# Designing a minibinder against Marivita glutathione S-transferase

The surface covered by the binder on this glutathione S-transferase from Marivita was a largely hydrophobic helical face, with an arginine near one end and an asparagine-bearing loop alongside.

Target sequence: MLTLITFPEGLDEPCLSPFCLKSMIQLEMSGQDWTPEYTGNPAAGPLNRLPALRTPEGVIPESAFIQAYLEGKGADFYPGMSARRRAQGQALIRMIEEHLRLGLAHDRWLVDANWTHLGPVIFAEVPALMRPAVATLARRQVRAGLLSQGCARMTEDQRMECFLPDLDCLTDHLWETRYLLGDHPTAPDTIAVPVLSMIAGLPEETALRRAVRENPTLMAYIERGRAALYPEPSCYAVAA

Starting binder, 77 residues: SRERILRDIREYLLEAAARSPNGGDEAAVLDFLEDIEDIDDPEEIIFLVEAFLYLYGANDPEFREEAEEFLDHLRAQ

The predicted pose of the binder on its target:
């Protein structure tokens, strides 16, 4: 019934985009029946972005609007949580999506050793003749965005000074609980697990990858979150 | 020349975006035009324009046909 338009699987993840994976997790947590539609082209979605959710009522862009749609169908991404806890969750989501994730984007797209692993996987569905041009254009666009934001202008040490406090914040939230806001998953976990897992899973070493992989609290959390939140491989089966 | 190719690209893409119902298309075109401004080699420019048009027209067969004619025009320069 529901179809998620998403980047393909790869690099040991159900899909390559942390936002697409966030929406897969949202769908799993909602209990809705869904199937993926894989593409390497963000123009397949509204606003020229992925993820997008095709529903009987229309196509919904953006993981935040997808969350609101699922909430309108009865999903609760903050079960048992006060308004204050929901506000904490929203702040964590913004920190992860708008700051820590940029470290992942930098290390995947702009570190040559990792880019050689990403390019072939993310553009696998682009015709071979077009693939070099599309990959070059996409990398230039990501570089321009990270330069405009600022982190691509920094040295590795400066980036780590910016990102280590984010990792400390997540670690401190996990001090006494299994998930960020308690012992059960909530909305901030839907993006924290993908972003942390993808950083830890970078094919080649970076300072950020090392910081996550050497943090036993975060590594245990990634393992728990992947087991609890990620869709099963059977969820990718072609609809009968 | 490089100047003529860039002028033709700018005019074509902005006109296409002006007709598009997608609110992100003009922003995407303006960003792309800024990105290619620093490229000296006309063949590299055309290489990237082909990629941009491929992505822009992914779900529009008529647009893809028109885009190929435009690419042929650029290549003939």
């Amino acid at each position: 019934m529901l179809t998620l338009i998403t980047f393909p699987e790869g690099l040991d993840e159900p899909c390559l985009s942390p936002f697409c994976l966030k929406s897969m997790i949202q769908l799993e947590m909602s209990g809705q029946d869904w199937t993926p539609e894989y593409t390497g082209n963000p123009a397949a979605g509204p606003l020229n972005r992925l993820p997008a959710l095709r529903t009987p009522e229309g196509v919904i862009p953006e993981s935040a609007f997808i969350q609101a749609y699922l909430e309108g169908k009865g999903a609760d991404f903050y079960p048992g949580m006060s308004a204050r806890r929901r506000a904490q969750g929203q702040a964590l989501i913004r920190m992860i999506e708008e700051h820590l994730r940029l470290g992942l984007a930098h290390d995947r797209w702009l570190v040559d050793a990792n880019w050689t692993h990403l390019g072939p996987v993310i553009f696998a569905e682009v015709p071979a003749l077009m693939r070099p041009a599309v990959a070059t254009l996409a990398r230039r666009q990501v570089r321009a965005g990270l330069l405009s934001q600022g982190c691509a202008r920094m040295t590795e040490d400066q980036r780590m000074e910016c990102f280590l406090p984010d990792l400390d914040c997540l670690t401190d939230h996990l001090w006494e609980t299994r998930y960020l806001l308690g012992d059960h998953p909530t909305a901030p976990d839907t993006i924290a697990v993908p972003v942390l897992s993808m950083i830890a899973g970078l094919p080649e070493e970076t300072a950020l990858r090392r910081a996550v992989r050497e943090n036993p609290t975060l590594m245990a959390y990634i393992e728990r979150g992947r087991a609890a939140l990620y869709p099963e491989p059977s969820c990718y089966a072609v609809a009968a | 020349s490089r100047e003529r190719i860039l002028r033709d690209i700018r005019e074509y893409l902005l006109e296409a975006a002006a007709r598009s119902p997608n609110g992100g298309d003009e922003a995407a075109v303006l960003d792309f035009l800024e990105d290619i401004e620093d490229i000296d080699d006309p063949e590299e420019i055309i290489f990237l324009v082909e990629a941009f048009l491929y992505l822009y027209g992914a779900n529009d067969p008529e647009f893809r046909e028109e885009a190929e004619e435009f690419l042929d025009h650029l290549r003939a320069q």

All structures were computed, and the effect of each replacement was inferred from those predictions rather than measured.

At the start, binder helix 3 laid F47, L48, E50, A51, F52, Y54 and L55 along the target from P127 to R140. From helix 2, F32 met target L137, while D35 and D38 formed salt bridges with target R140. Binder N22 and D25 hydrogen-bonded to N48 in the target loop. Each design was made from, and compared with, the best so far, called the current lead.

## The helical face and the neighbouring loop

The first design combined N22I, F47L and Y54N, and the predicted verdict was a large loss. Binder N22 had hydrogen-bonded to target N48, F47 had covered target P132, A133 and T136, and Y54 had rested on target P127 and M130. The variant could not be placed reliably. Removing a polar group and two aromatic rings plausibly cost too much of the interface.

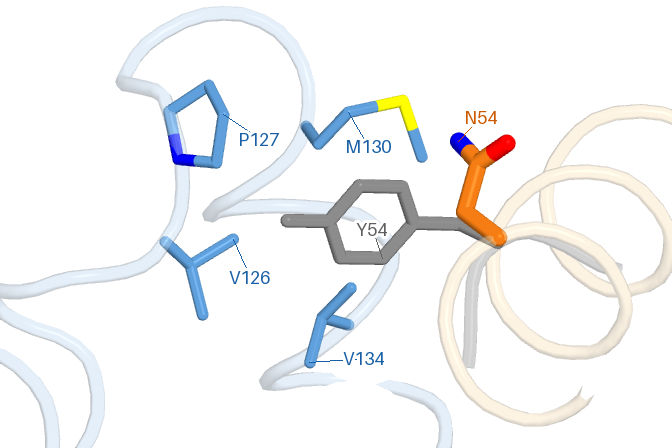
Y54N is laid onto the earlier pose, with the old side chain gray, the new one orange, and target V126, P127, M130 and V134 blue. Here and below, any dashes link polar atoms that lie close in one sampled model; some don't hold up in repeat predictions, and the text doesn't count them.

For A28R with E50M, the predicted outcome against the current lead was a wash. Binder R28 reached target N48, packing and hydrogen-bonding where alanine had made no steady contact, but binder D25 lost its own bond to that residue, perhaps cancelling the benefit. M50 lay against target M130, as the glutamate had. Neither replacement was kept.

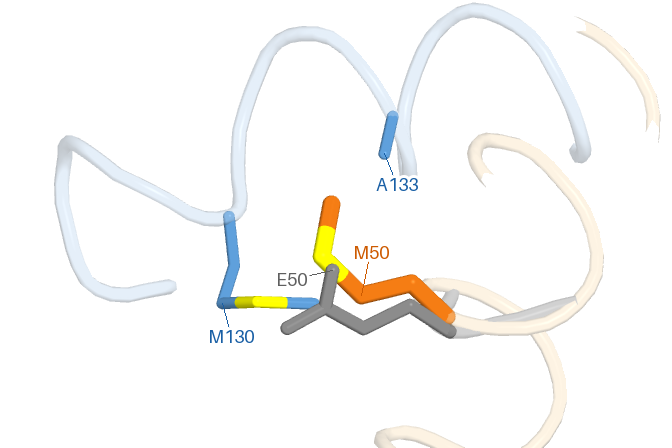
E50M is shown beside target M130 and A133.

The G23P, Y56P and A76S variant was set against the current lead, and its modelled binding was far inferior. None of the original residues had steadily touched the target, and no dependable pose emerged, so contacts did not explain the result. Proline lacks a backbone amide hydrogen and may have disturbed helix 3 at position 56.

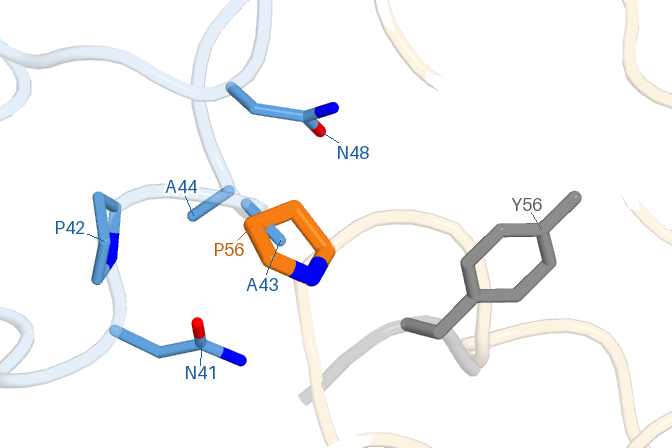
Y56P is overlaid on the earlier pose near target N41, P42, A43 and N48.

The expected consequence of F47R, A51I and A58K was greatly weakened binding. Binder A51 had nestled among target A133, V134 and L137, whereas A58 had only grazed target N41. No arrangement was predicted with confidence. Isoleucine may have crowded the alanine's site, and arginine brought a charge where F47 had supplied nonpolar packing.

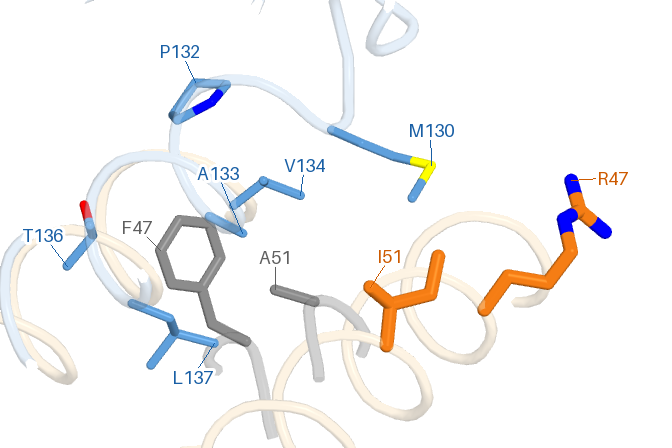
A51I and F47R are shown with target P132, A133, V134, T136 and L137.

## The target's R140 and the helix leading to it

D35I and I39V were modelled together, and the verdict was a heavy loss. Both original residues had packed against target R140, and D35 had added a salt bridge and a backbone hydrogen bond. The variant found no convincing position, possibly because the arginine lost a charged partner and some nonpolar cover at once.

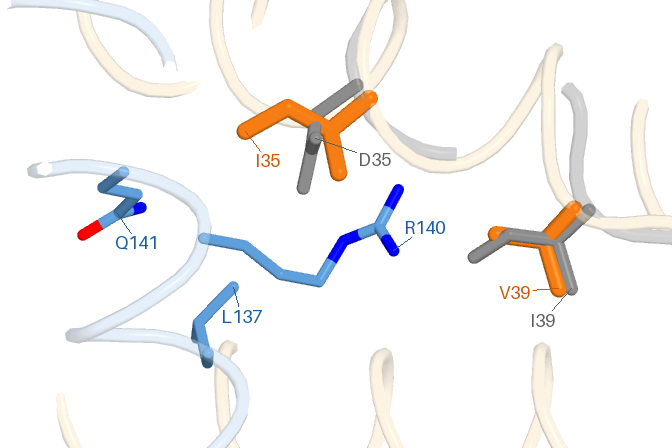
D35I and I39V are laid onto the earlier pose beside target L137, R140 and Q141.

For N22K, F47N and A51S, the computed outcome relative to the current lead was a large loss. Lysine displaced a hydrogen-bond partner of target N48, and polar groups replaced side chains that had packed around target A133. The pose was uncertain, but burying polar groups without partners is generally costly and may have been so here.

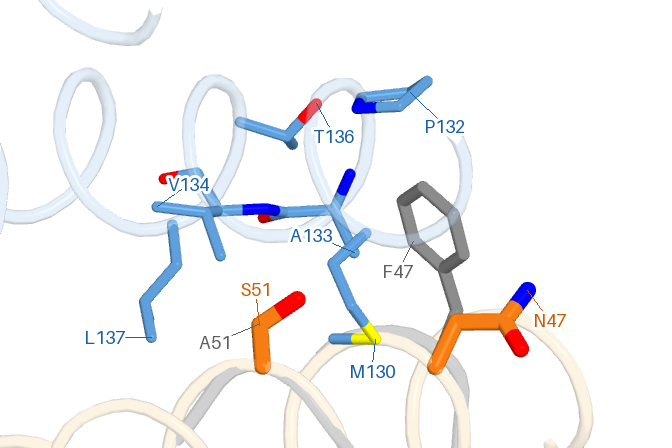
A51S and F47N are overlaid on the earlier pose near target P132, A133, V134 and L137.

Set against the current lead, the D35I and D38E variant was predicted to be far inferior. Both aspartates had paired with target R140. Isoleucine removed one charge, while glutamate put the other on a longer arm. Without a trustworthy pose or a single replacement for comparison, their effects could not be separated.

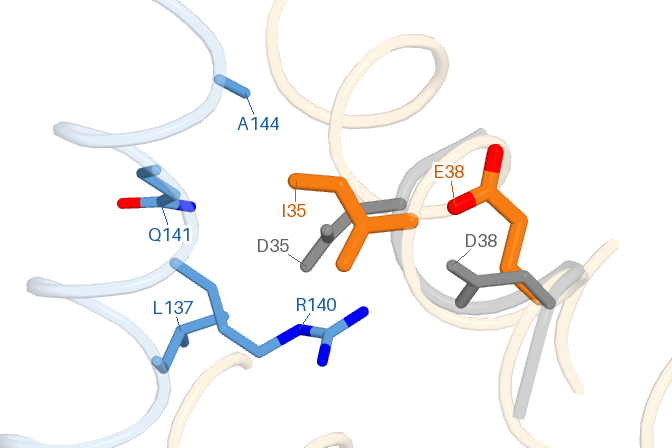
D35I and D38E are laid onto the earlier pose near target L137, R140, Q141 and A144.

The modelled consequence of N22Y, D35Y and I39W was much weaker binding. Large aromatics replaced a partner of target N48 and two partners of target R140. Although such rings can stack against arginine, no reliable complex formed in the prediction, suggesting that this much bulk was hard to accommodate.

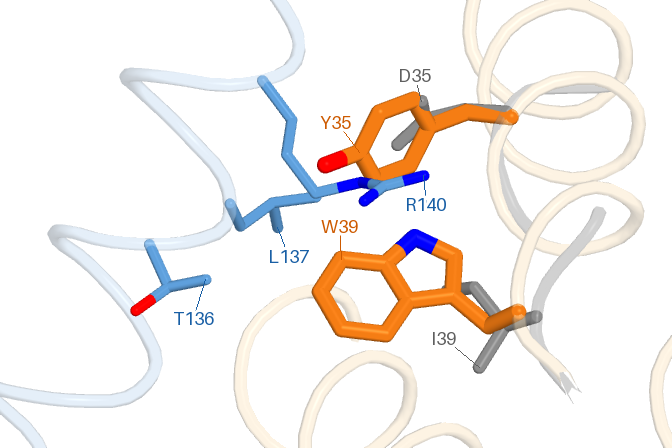
D35Y and I39W are overlaid on the earlier pose beside target T136, L137 and R140.

## The hydrophobic centre

The next design carried F47L, L48Q and Y54F, and the predicted verdict was a loss. Binder L48 had packed against target T136, L137 and R140, but glutamine only brushed A133 and L137. The binder shifted: its residue 47 moved to target L129 and M130, and its residue 54 exchanged target P127 for V126 while keeping M130. Binder L55 and A58 gained packing, but D25 and D35 lost hydrogen bonds and I39 left target R140. Losing the central leucine may have let the helix slide.

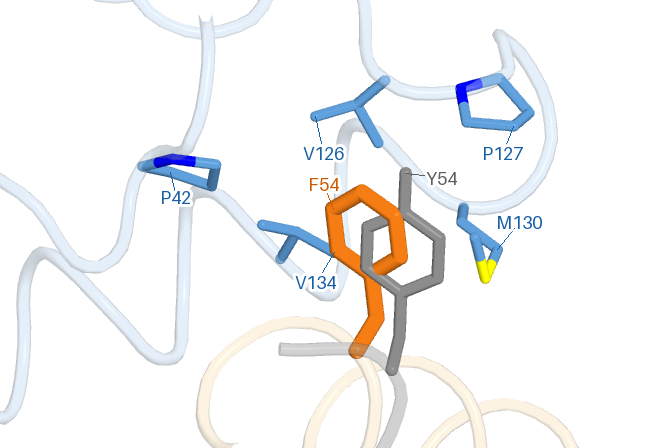
Y54F is shown with target P42, V126, P127, M130 and V134.

For F32Y with L55M, the expected outcome against the current lead was a severe loss. Binder F32 had contacted target L137, and L55 had contacted target N41 and V134. These conservative replacements left the placement unresolved. An added hydroxyl beside a leucine, or a more flexible chain at position 55, may have spoiled the fit. The starting design remained the current lead.

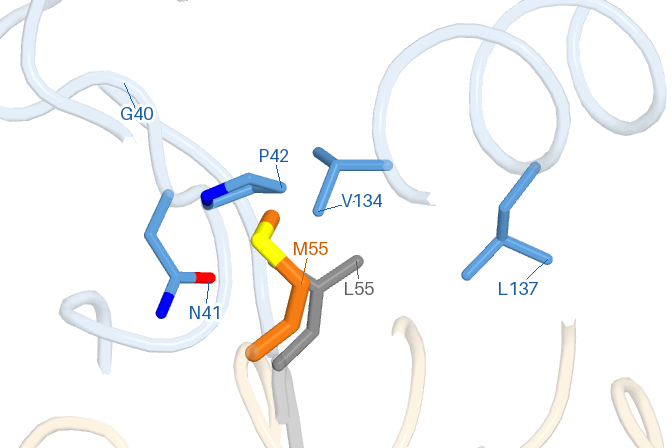
L55M is shown near target N41, P42, V134 and L137.

## The rim, from target N48 to Q141

The G24A, A28R and I39V variant was set against the current lead, and its predicted binding was superior. Binder R28 added packing against target N48, which A24, like the glycine before it, only skimmed. The shorter V39 drew back from target R140. The new packing and alanine's greater preference for helices may both have helped. All three replacements were carried forward.

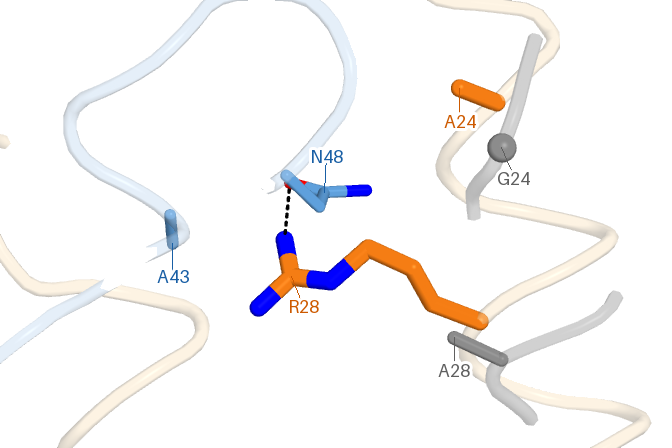
G24A and A28R are shown with target A43 and N48.

The computed consequence of D35I and F47M was strengthened binding. Binder position 35 traded its salt bridge and backbone hydrogen bond to target R140 for packing against R140 and Q141. Binder D38 also lost its salt bridge, but E44 formed one, so the arginine still had an acidic partner. Binder M47 kept contact with target A133 and T136 while releasing P132. Both replacements joined the current lead. D35I had appeared in two heavy losses, so its effect probably depended on the surrounding sequence.

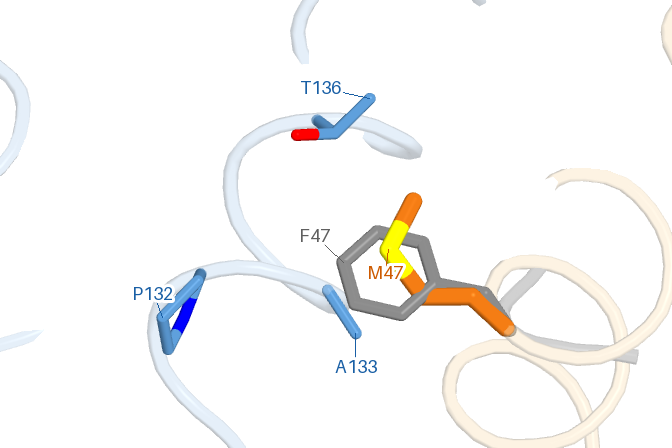
F47M is shown against target P132, A133 and T136.

A16L, G23P and E50M were modelled next, and the verdict was a gain. Binder positions 16 and 23 made no steady target contact before or after, while M50 offered target M130 a nonpolar neighbour in place of an acid. Binder A24 gained packing on target L47, and binder F52 lost it on target L137. Proline may have steadied the start of helix 2, although G23P and E50M had each appeared earlier in designs that brought no gain. All three were kept, with no way to credit any one.

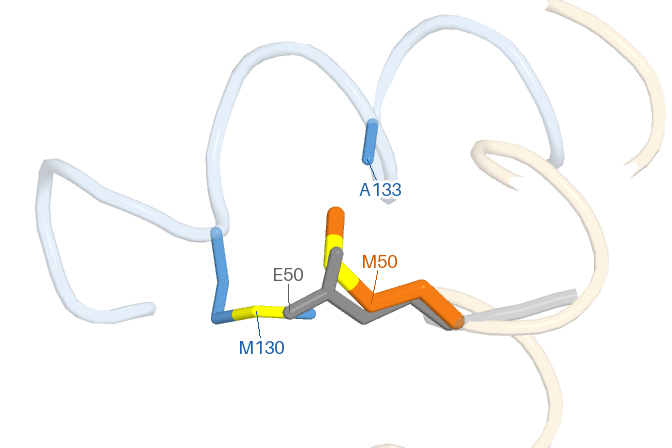
E50M is shown with target M130 and A133.

For I9A, A24Y and Y56P, the predicted outcome against the current lead was a loss. Binder A24 had packed on target L47 and made a backbone hydrogen bond to target N48, but tyrosine held neither contact. Binder R28 also let go of target N48, and L55 of target V134, although F52 regained target L137. Positions 9 and 56 lacked steady target contacts, so any effect there probably came through the binder's fold.

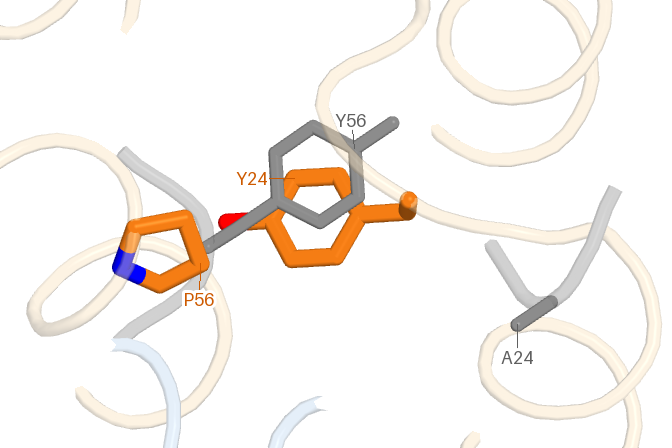
A24Y and Y56P are shown with the old binder laid onto the new pose and no target residue near enough to draw.

## The patch around target V134 and L137

Compared with the current lead, the I35K, A51E and Y54R variant was far inferior in modelled binding. Charges replaced side chains that had packed on target R140 and Q141, on A133, V134 and L137, and on P127 and M130, respectively. No credible pose resulted. Lysine may have repelled the target arginine, and glutamate would have faced a nonpolar site.

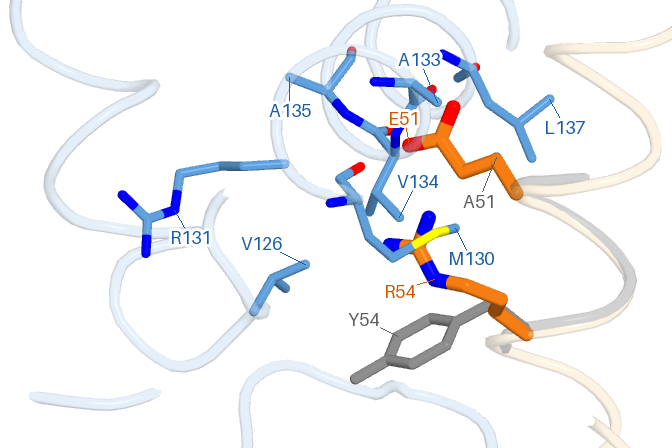
Y54R and A51E are laid onto the earlier pose near target M130, R131, A133, V134 and L137.

The predicted consequence of N22Q, A51V and L55F was sharply weakened binding. Binder position 22 remained marginal. V51 kept target A133 and V134 but lost L137, while F55 packed on target N41 and V134 without leucine's backbone hydrogen bond to N41. Binder M47, L48 and M50 lost packing on target T136, R140 and M130, respectively, as though the larger side chains had propped helix 3 away.

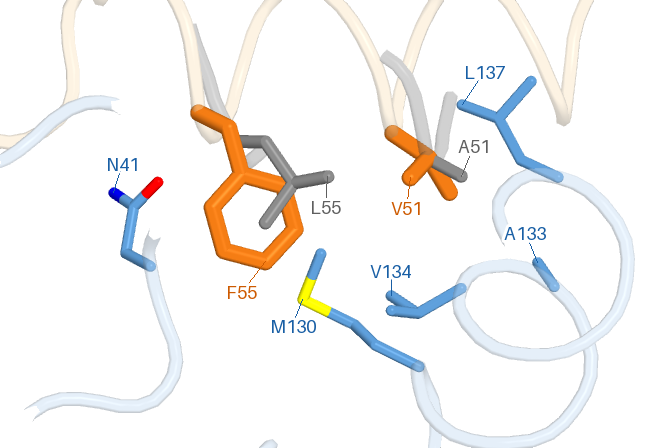
A51V and L55F are shown with target N41, M130, A133, V134 and L137.

F32Y, V39I and A51E were modelled together, and the verdict was a large loss. Binder F32 and A51 had shared target L137, and V39 had only grazed target R140. The variant had no reliable placement. Isoleucine merely restored the starting residue, so the hydroxyl and carboxylate near the target leucine seemed the likelier causes.

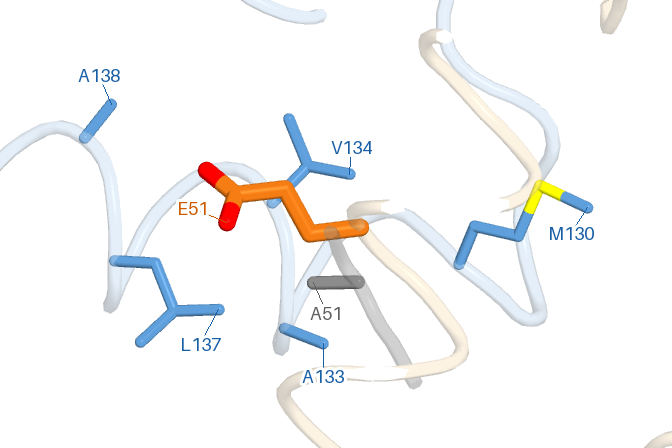
A51E is shown among target M130, A133, V134, L137 and A138.

## The interface as a whole

The best design carried A16L, G23P, G24A, A28R, D35I, I39V, F47M and E50M. It was predicted to bind far better than the start, with a confidently modelled interface.

Final sequence: SRERILRDIREYLLELAARSPNPADEARVLDFLEIIEDVDDPEEIIMLVMAFLYLYGANDPEFREEAEEFLDHLRAQ

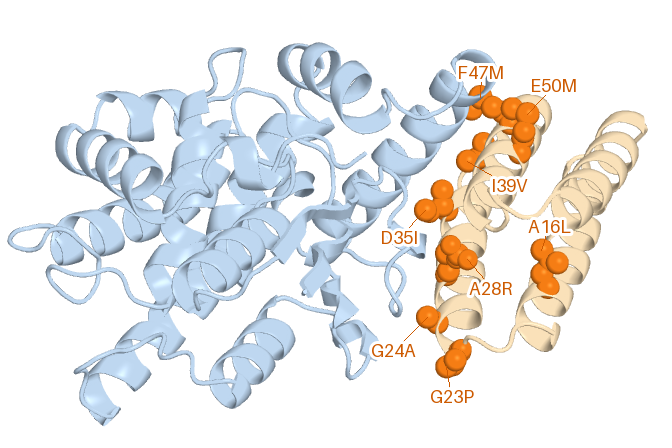
The final complex is shown with the target pale blue, the binder pale orange, and side chains that differ from the start as orange spheres.

The predictions favored a close-fitting hydrophobic centre, with binder F32, L48, a small A51 and L55 covering the patch around target V134 and L137. Beside it, binder M47 suited target A133 and T136, while M50 and Y54 covered target M130. At target R140, they favored packing from binder I35 with an acidic partner in E44. At the target loop, they favored a small binder A24 and a long, hydrogen-bonding R28 reaching N48.

They disfavored designs with a larger or polar residue at binder position 51, a polar or charged one at 47 or 48, tyrosine at 24 or 32, proline at 56, or replacements of Y54 or L55. Because replacements always came in groups, each of these preferences remained an inference from combinations.